# Swaps in a minibinder against a MIP18 family-like domain-containing protein

The target was a MIP18 family-like domain-containing protein.

Target sequence: MAGTPEQPAVTTEVAPDATVKPEDVIEVLRQCFDPEIPVNIIDLGLVYDIAIKPARVDVKMTLTALGCPMAADVMADVRDHLLTLPGIADAGVDIVYEPVWTPERMSEEARWELGMV

Starting binder sequence: SERRRRERERKIRIIRFHVRLYGLPEEFGREVERLIRRGGFSREELERIIRKYARYDPRALRMIRRLVLELQ

Backbone model:
Amino acid sequence: MAGTPEQPAVTTEVAPDATVKPEDVIEVLRQCFDPEIPVNIIDLGLVYDIAIKPARVDVKMTLTALGCPMAADVMADVRDHLLTLPGIADAGVDIVYEPVWTPERMSEEARWELGMV
Amino acid sequence: SERRRRERERKIRIIRFHVRLYGLPEEFGREVERLIRRGGFSREELERIIRKYARYDPRALRMIRRLVLELQ
């Protein structure tokens, strides 16, 4: 059955003795939103990489607006949410510009919410 | 009502996103936003705005037309 292209998967790396699972991190990140677009950062496809260590999570993500003055606020919000994960003592958020974000990275639900069908 | 106002502003943010994404002029976005915020707009008022920008991406213009009309 032909369908809409699937959203690119978030690359995850999990250390052997990590206690937090990728799905737990992703669920927390669904509570974080882009400052301009009323859709969470997972459904927008803004999160590129998640690295999970025993007491630390590192997230690599992008933003839809270059030079966004809200970048620091978004980073702080994401970090704060990651720190709610049980057993996590520290978290890092890195804003990157490669690969360039495109709307094809959005989930089907995000595309529906944004009227892109 | 407060809910209706929030929904209208949500739609304006979505429209602004599309204007930016497809490289439409910012003035087009502002004209559409003013129309929406005024309330009680007619289809002809929207079409008049769209026709002024007819040389731009027709797919983007059709999408914005659809989005704005959903507010009726």
């Amino acid at each position: 059955m032909a369908g809409t292209p699937e959203q690119p998967a978030v690359t995850t790396e999990v250390a052997p003795d990590a206690t937090v699972k990728p799905e737990d991190v992703i669920e927390v990140l669904r509570q974080c939103f882009d400052p301009e677009i009323p859709v969470n950062i997972i459904d927008l496809g803004l999160v590129y990489d998640i690295a999970i260590k025993p007491a630390r999570v590192d997230v690599k993500m992008t933003l839809t607006a270059l030079g966004c003055p809200m970048a620091a606020d978004v980073m702080a919000d994401v970090r704060d949410h990651l720190l709610t994960l049980p057993g996590i003592a520290d978290a890092g958020v890195d804003i990157v510009y490669e690969p360039v974000w495109t709307p094809e990275r959005m989930s089907e639900e995000a595309r529906w919410e944004l009227g892109m069908v | 009502s407060e809910r209706r106002r929030r929904e209208r502003e949500r739609k304006i943010r979505i429209i602004r996103f599309h204007v930016r994404l497809y490289g439409l002029p910012e003035e087009f976005g502002r004209e559409v936003e003013r129309l929406i915020r005024r309330g009680g707009f007619s289809r002809e008022e929207l079409e008049r705005i769209i026709r002024k920008y007819a040389r731009y991406d027709p797919r983007a213009l059709r999408m914005i037309r659809r989005l704005v009309l959903e507010l009726q």

All structures and binding changes here were computed, not measured, and reflect how a prediction model judged each variant's interface.

## Round 1: R20→W

R20→W, in the binder's first helix, was predicted to strengthen binding. The arginine had formed a salt bridge with target E36, whereas the tryptophan lay against target T64, A65, L66 and W101. Binder F17 also gained contact with target M106, while binder H18 stopped packing against target L114. Covering a largely nonpolar patch with the broad indole ring was probably worth more than the salt bridge. This variant became the current lead.

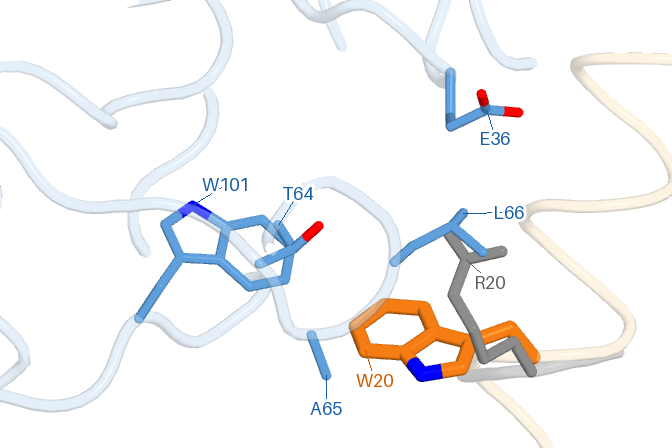
R20→W, with the old side chain in gray, the new one in orange, and target E36, T64, A65, L66 and W101 in blue. These views use one predicted model apiece and draw its polar contacts as dashes; some don't hold up in repeat predictions, and the text doesn't count them.

## Round 2: F17→Y + R66→E

Together, F17→Y + R66→E were predicted to destabilize the complex severely. In the current lead, F17 sat among target I37, W101, M106 and L114, and binder R66, in the fourth helix, hydrogen-bonded to the backbone of target G115. The variant could not be placed reliably. A hydroxyl may have been costly in those greasy surroundings, and glutamate could not donate arginine's hydrogen bond, but either swap could have been responsible. Neither was kept.

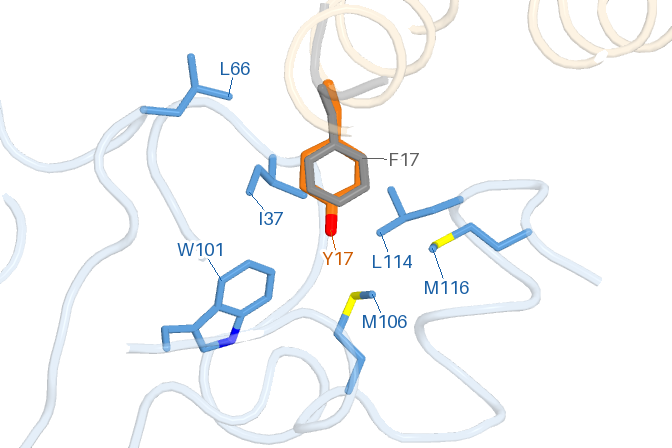
F17→Y, overlaid on the earlier design's pose, among target I37, W101, M106 and L114.

## Round 3: L21→W + R66→L

The pair L21→W + R66→L was predicted to weaken binding greatly. Binder L21 had rested on target P103, and binder R66 had bonded to the target backbone at G115. No trustworthy pose emerged, so crowding by the tryptophan and loss of the hydrogen bond both remained conjectures. The current lead stood.

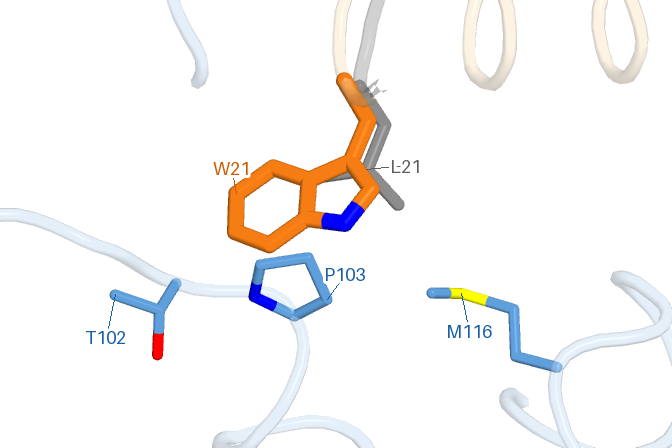
L21→W beside target T102, P103 and M116.

## Round 4: W20→K + L61→M

W20→K + L61→M was predicted to diminish binding sharply. Of the target patch that the tryptophan had covered, lysine reached only L66, and binder R13 lost its hydrogen bond to the backbone of target P35. Binder position 61, in the fourth helix, made no lasting target contact as either residue. That pointed to the missing ring as the likelier cause, although the swaps were not separated. Both were discarded.

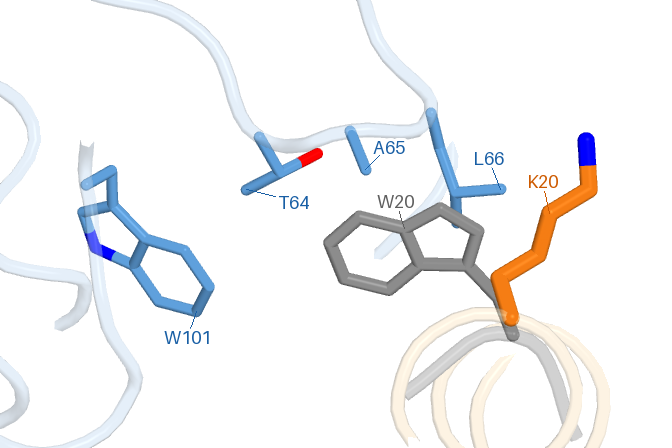
W20→K with target T64, A65, L66 and W101.

## Round 5: R10→Q + R13→Q

The first-helix swaps R10→Q + R13→Q were predicted to destabilize the complex greatly. Both arginines had leaned on target P38. Binder R10 had also formed a salt bridge with target E113, and binder R13 had hydrogen-bonded to the backbone of target P35 and E36. The variant's placement was too uncertain to read. Removing positive charge near acidic target residues may have hurt, but neither position could be singled out, and the pair was dropped.

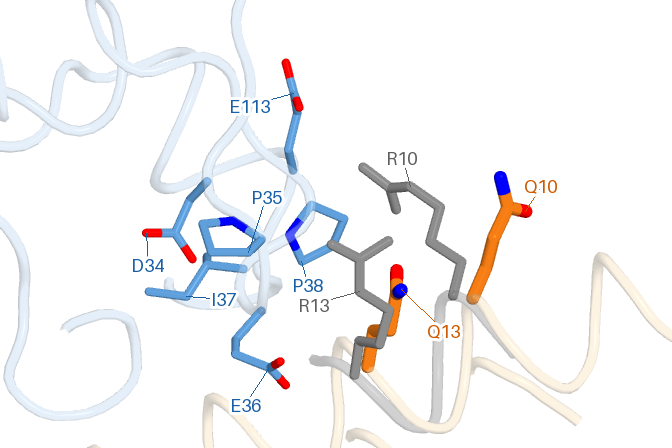
R10→Q + R13→Q, superimposed on the earlier design's pose, near target P35, E36, P38 and E113.

## Round 6: H18→L + R59→E

H18→L + R59→E was predicted to boost binding substantially. The histidine had hydrogen-bonded to the backbone of target L114; the leucine instead packed against target M116, a suitably nonpolar partner. Binder R66 also gained a hydrogen bond to the backbone of target V117. Binder position 59, in the fourth helix, had no persistent target contact before or after. The leucine offered the more direct explanation, though an indirect effect of the charge reversal could not be excluded. Both swaps entered the current lead.

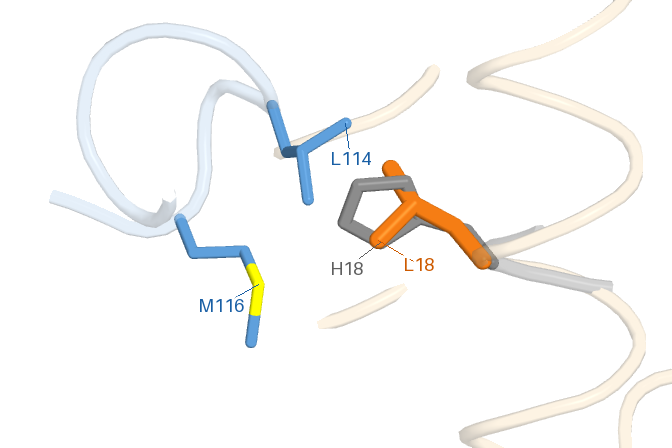
H18→L next to target L114 and M116.

## Round 7: I14→M + W20→Q

Combining I14→M + W20→Q was predicted to weaken binding severely. Binder I14 had packed against target P38 and L114, and binder W20 against target T64, A65, L66 and W101. The model found no dependable arrangement for the variant. A smaller, polar glutamine seemed a poor substitute for the indole, while the methionine's share stayed unknown. Neither swap was carried forward.

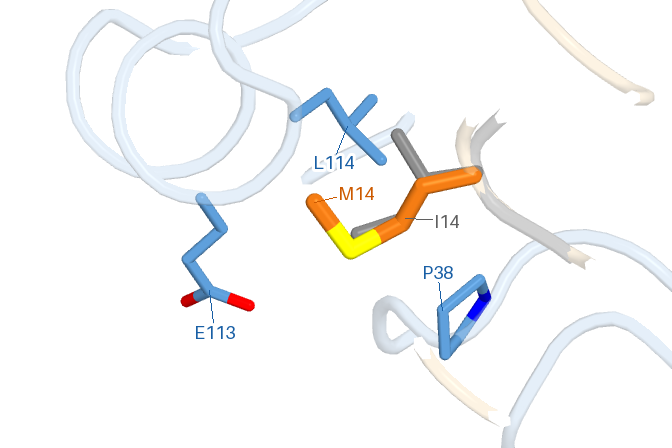
I14→M, laid over the earlier design's pose, with target P38, E113 and L114.

## Round 8: F17→V + W20→F

F17→V + W20→F was predicted to diminish binding by a wide margin. In the current lead, F17 touched target I37, L66, W101, M106 and L114, sharing L66 and W101 with binder W20 a helical turn away. Shrinking both side chains plausibly hollowed out this joint hydrophobic cluster, although there was no reliable pose to confirm it. The current lead was retained.

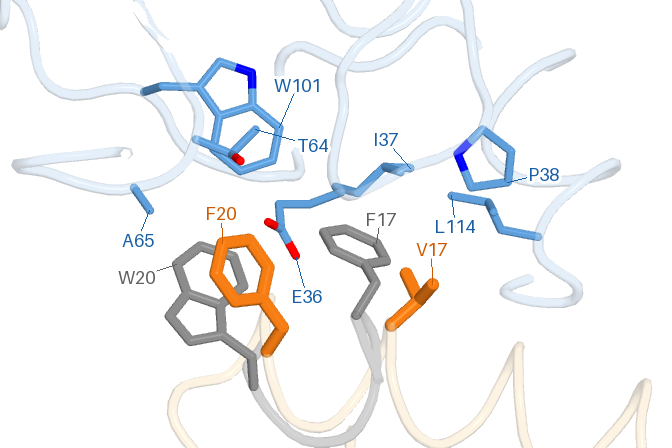
F17→V + W20→F amid target I37, T64, A65, W101 and L114.

## Round 9: I14→W

On its own, I14→W was predicted to destabilize the complex drastically. The isoleucine had fitted against target P38 and L114, and with tryptophan there the binder could no longer be positioned with confidence. The site probably lacked room for a large, rigid ring. The swap was rejected.

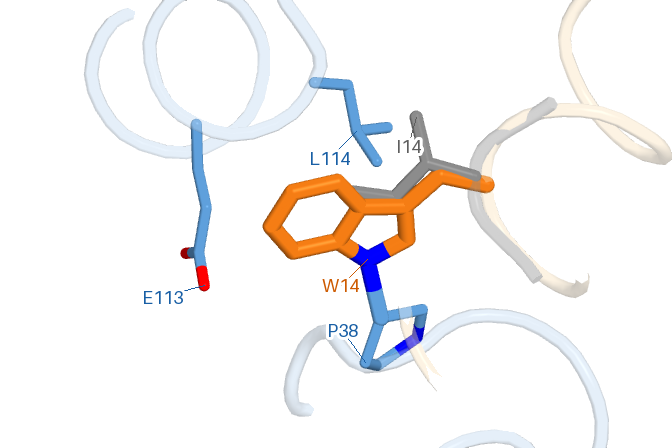
I14→W alongside target P38, E113 and L114.

## Round 10: W20→L + L21→M

The adjacent swaps W20→L + L21→M were predicted to weaken binding sharply. Binder W20 had spanned the target patch from T64 to L66 along with W101, while binder L21 had met target P103. No convincing pose showed what replaced these contacts. Both new residues were nonpolar, which suggested that size and shape mattered here as well as hydrophobicity. The pair was set aside.

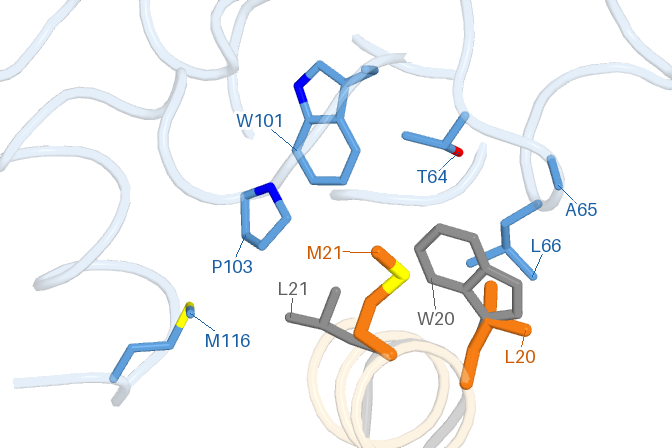
W20→L + L21→M, overlaid on the earlier design's pose, with target T64, A65, L66, W101 and P103.

## Round 11: I14→K + L67→V

I14→K + L67→V was predicted to leave binding essentially unchanged. The lysine preserved isoleucine's packing against target P38 and L114 and also reached target E113, adding packing, a salt bridge and a hydrogen bond to its backbone. Binder position 67 only grazed target L114 and G115 as either residue. Elsewhere, binder R66 settled against target G115, but binder L18 lost target M116. The slender lysine apparently fitted where tryptophan had not, and gains and losses may have cancelled. The current lead kept I14 and L67.

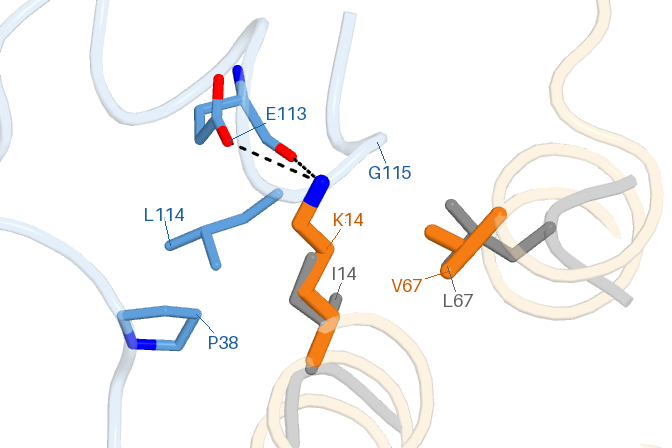
I14→K + L67→V near target P38, E113, L114 and G115.

## Round 12: R10→M + M63→D

R10→M + M63→D was predicted to diminish binding greatly. Methionine at binder position 10 still touched target P38, but lacked arginine's hydrogen bond to that backbone and its salt bridge with target E113. Binder M63 had packed against target M116, whereas aspartate merely brushed target G115, M116 and V117. Binder L21 picked up target M116, but binder R13 lost target P38 and binder R66 lost its bond to target V117. Either the missing salt bridge or the new charge at a nonpolar contact could have explained the decline. Both swaps were dropped.

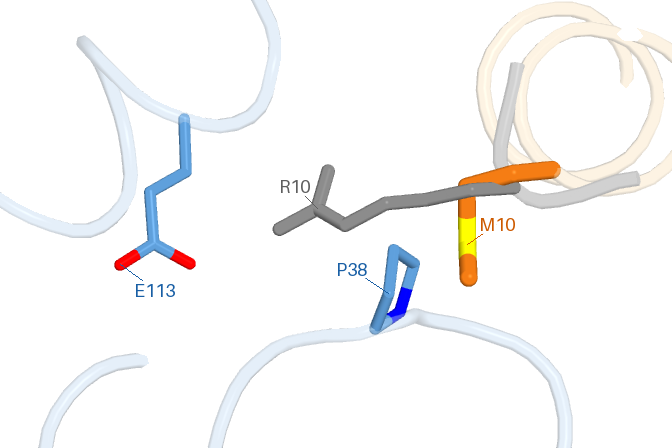
R10→M with target P38 and E113.

## Round 13: R13→L + L67→G

The pair R13→L + L67→G was predicted to stabilize the complex. Binder R13 had hydrogen-bonded to the backbone of target E36 and touched target P38; leucine gave up the bond and packed against both residues. Glycine at binder position 67 shed leucine's faint contact with target L114 and G115. Nonpolar packing may have suited position 13 better, or trimming position 67 may have eased the fit, but the credit could not be divided. Both swaps joined the current lead.

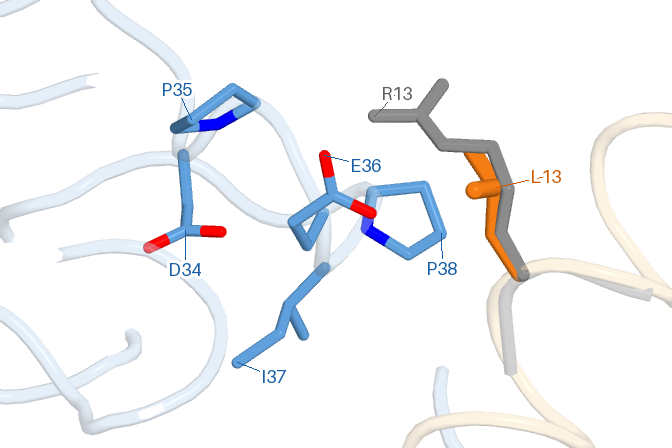
R13→L along target D34, P35, E36, I37 and P38.

## Round 14: R10→D + W20→Y

R10→D + W20→Y was predicted to weaken binding severely. Aspartate stayed against target P38 but lost arginine's backbone hydrogen bond there and the salt bridge to target E113, which its negative charge might have repelled. Tyrosine held on to target A65 and L66 without reaching T64 or W101 as tryptophan had. Both sites thus lost interactions, and the variant was not kept.

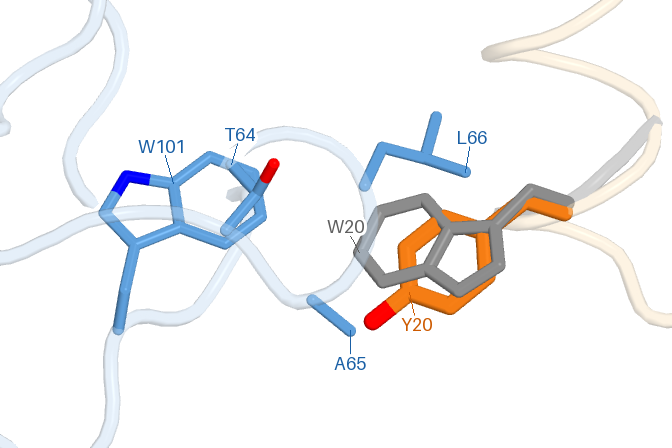
W20→Y, from the paired swap, with target T64, A65, L66 and W101.

## Round 15: W20→Y

W20→Y alone was predicted to diminish binding. Tyrosine again contacted target A65 and L66 and missed T64 and W101. New packing of binder L21 against target W101, and of binder Y22 against target M116, evidently did not compensate. The decline was milder than in round 14, implying that R10→D had carried a cost of its own. The current lead was unchanged.

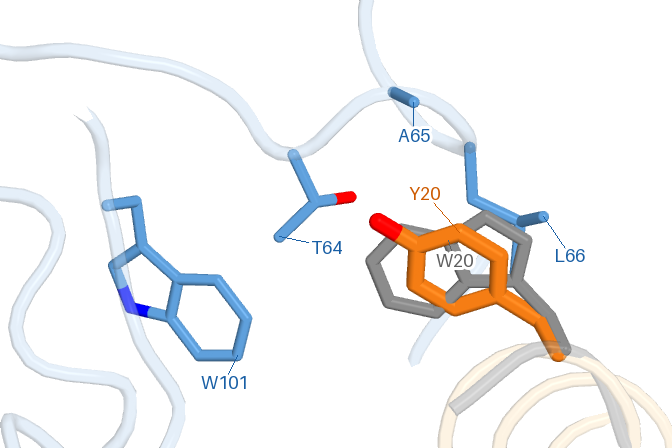
W20→Y, as a single swap, beside target T64, A65, L66 and W101.

## Round 16: W20→F

The swap W20→F was predicted to destabilize the complex. Like tyrosine, phenylalanine kept target A65 and L66 but lost T64 and W101, while binder Y22 gained target M116. The similar result without a hydroxyl suggested that both rings were simply too small to span the patch. Tryptophan stayed.

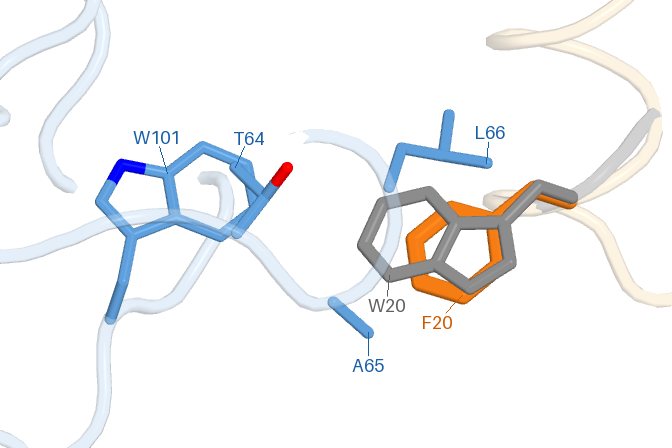
W20→F facing target T64, A65, L66 and W101.

## The final design

The best design overall came from round 13 and carried R13→L + H18→L + R20→W + R59→E + L67→G. Together, these swaps were predicted to strengthen binding greatly over the start, with a confidently modelled interface.

Final binder sequence: SERRRRERERKILIIRFLVWLYGLPEEFGREVERLIRRGGFSREELERIIRKYARYDPEALRMIRRGVLELQ

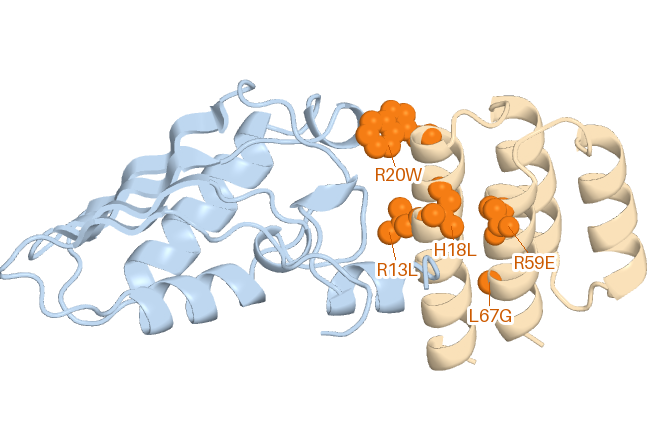
The whole final complex, with the target in pale blue, the binder in pale orange, and side chains that differ from the start as orange spheres.

## What this target wants from a binder

The predictions favored a mostly hydrophobic face on the binder's first helix. The clearest preference was for tryptophan at position 20, covering target T64, A65, L66 and W101; arginine, tyrosine and phenylalanine each did worse in direct comparisons. Around it, binder F17 lay among target I37, L66, W101, M106 and L114, and binder L21 met target P103, although changes to these two were tested only in pairs. Binder leucines at 13, against target E36 and P38, and at 18, against target M116, each replaced a hydrogen-bonding residue as part of a favorable pair. Binder position 14, against target P38 and L114, suited isoleucine and appeared to tolerate lysine.

The favored designs also kept binder R10, paired with target E113 and bonded to the backbone of target P38. From the fourth helix, they kept binder M63 against target M116 and binder R66 donating hydrogen bonds to the backbone of target G115 and V117, again on evidence from paired swaps.

The predictions argued against a smaller side chain at binder position 20, a bulky ring at 14 and a negative charge at 10. More tentatively, they disfavored a smaller or more polar residue at 17, an acid at 63 and the loss of arginine at 66.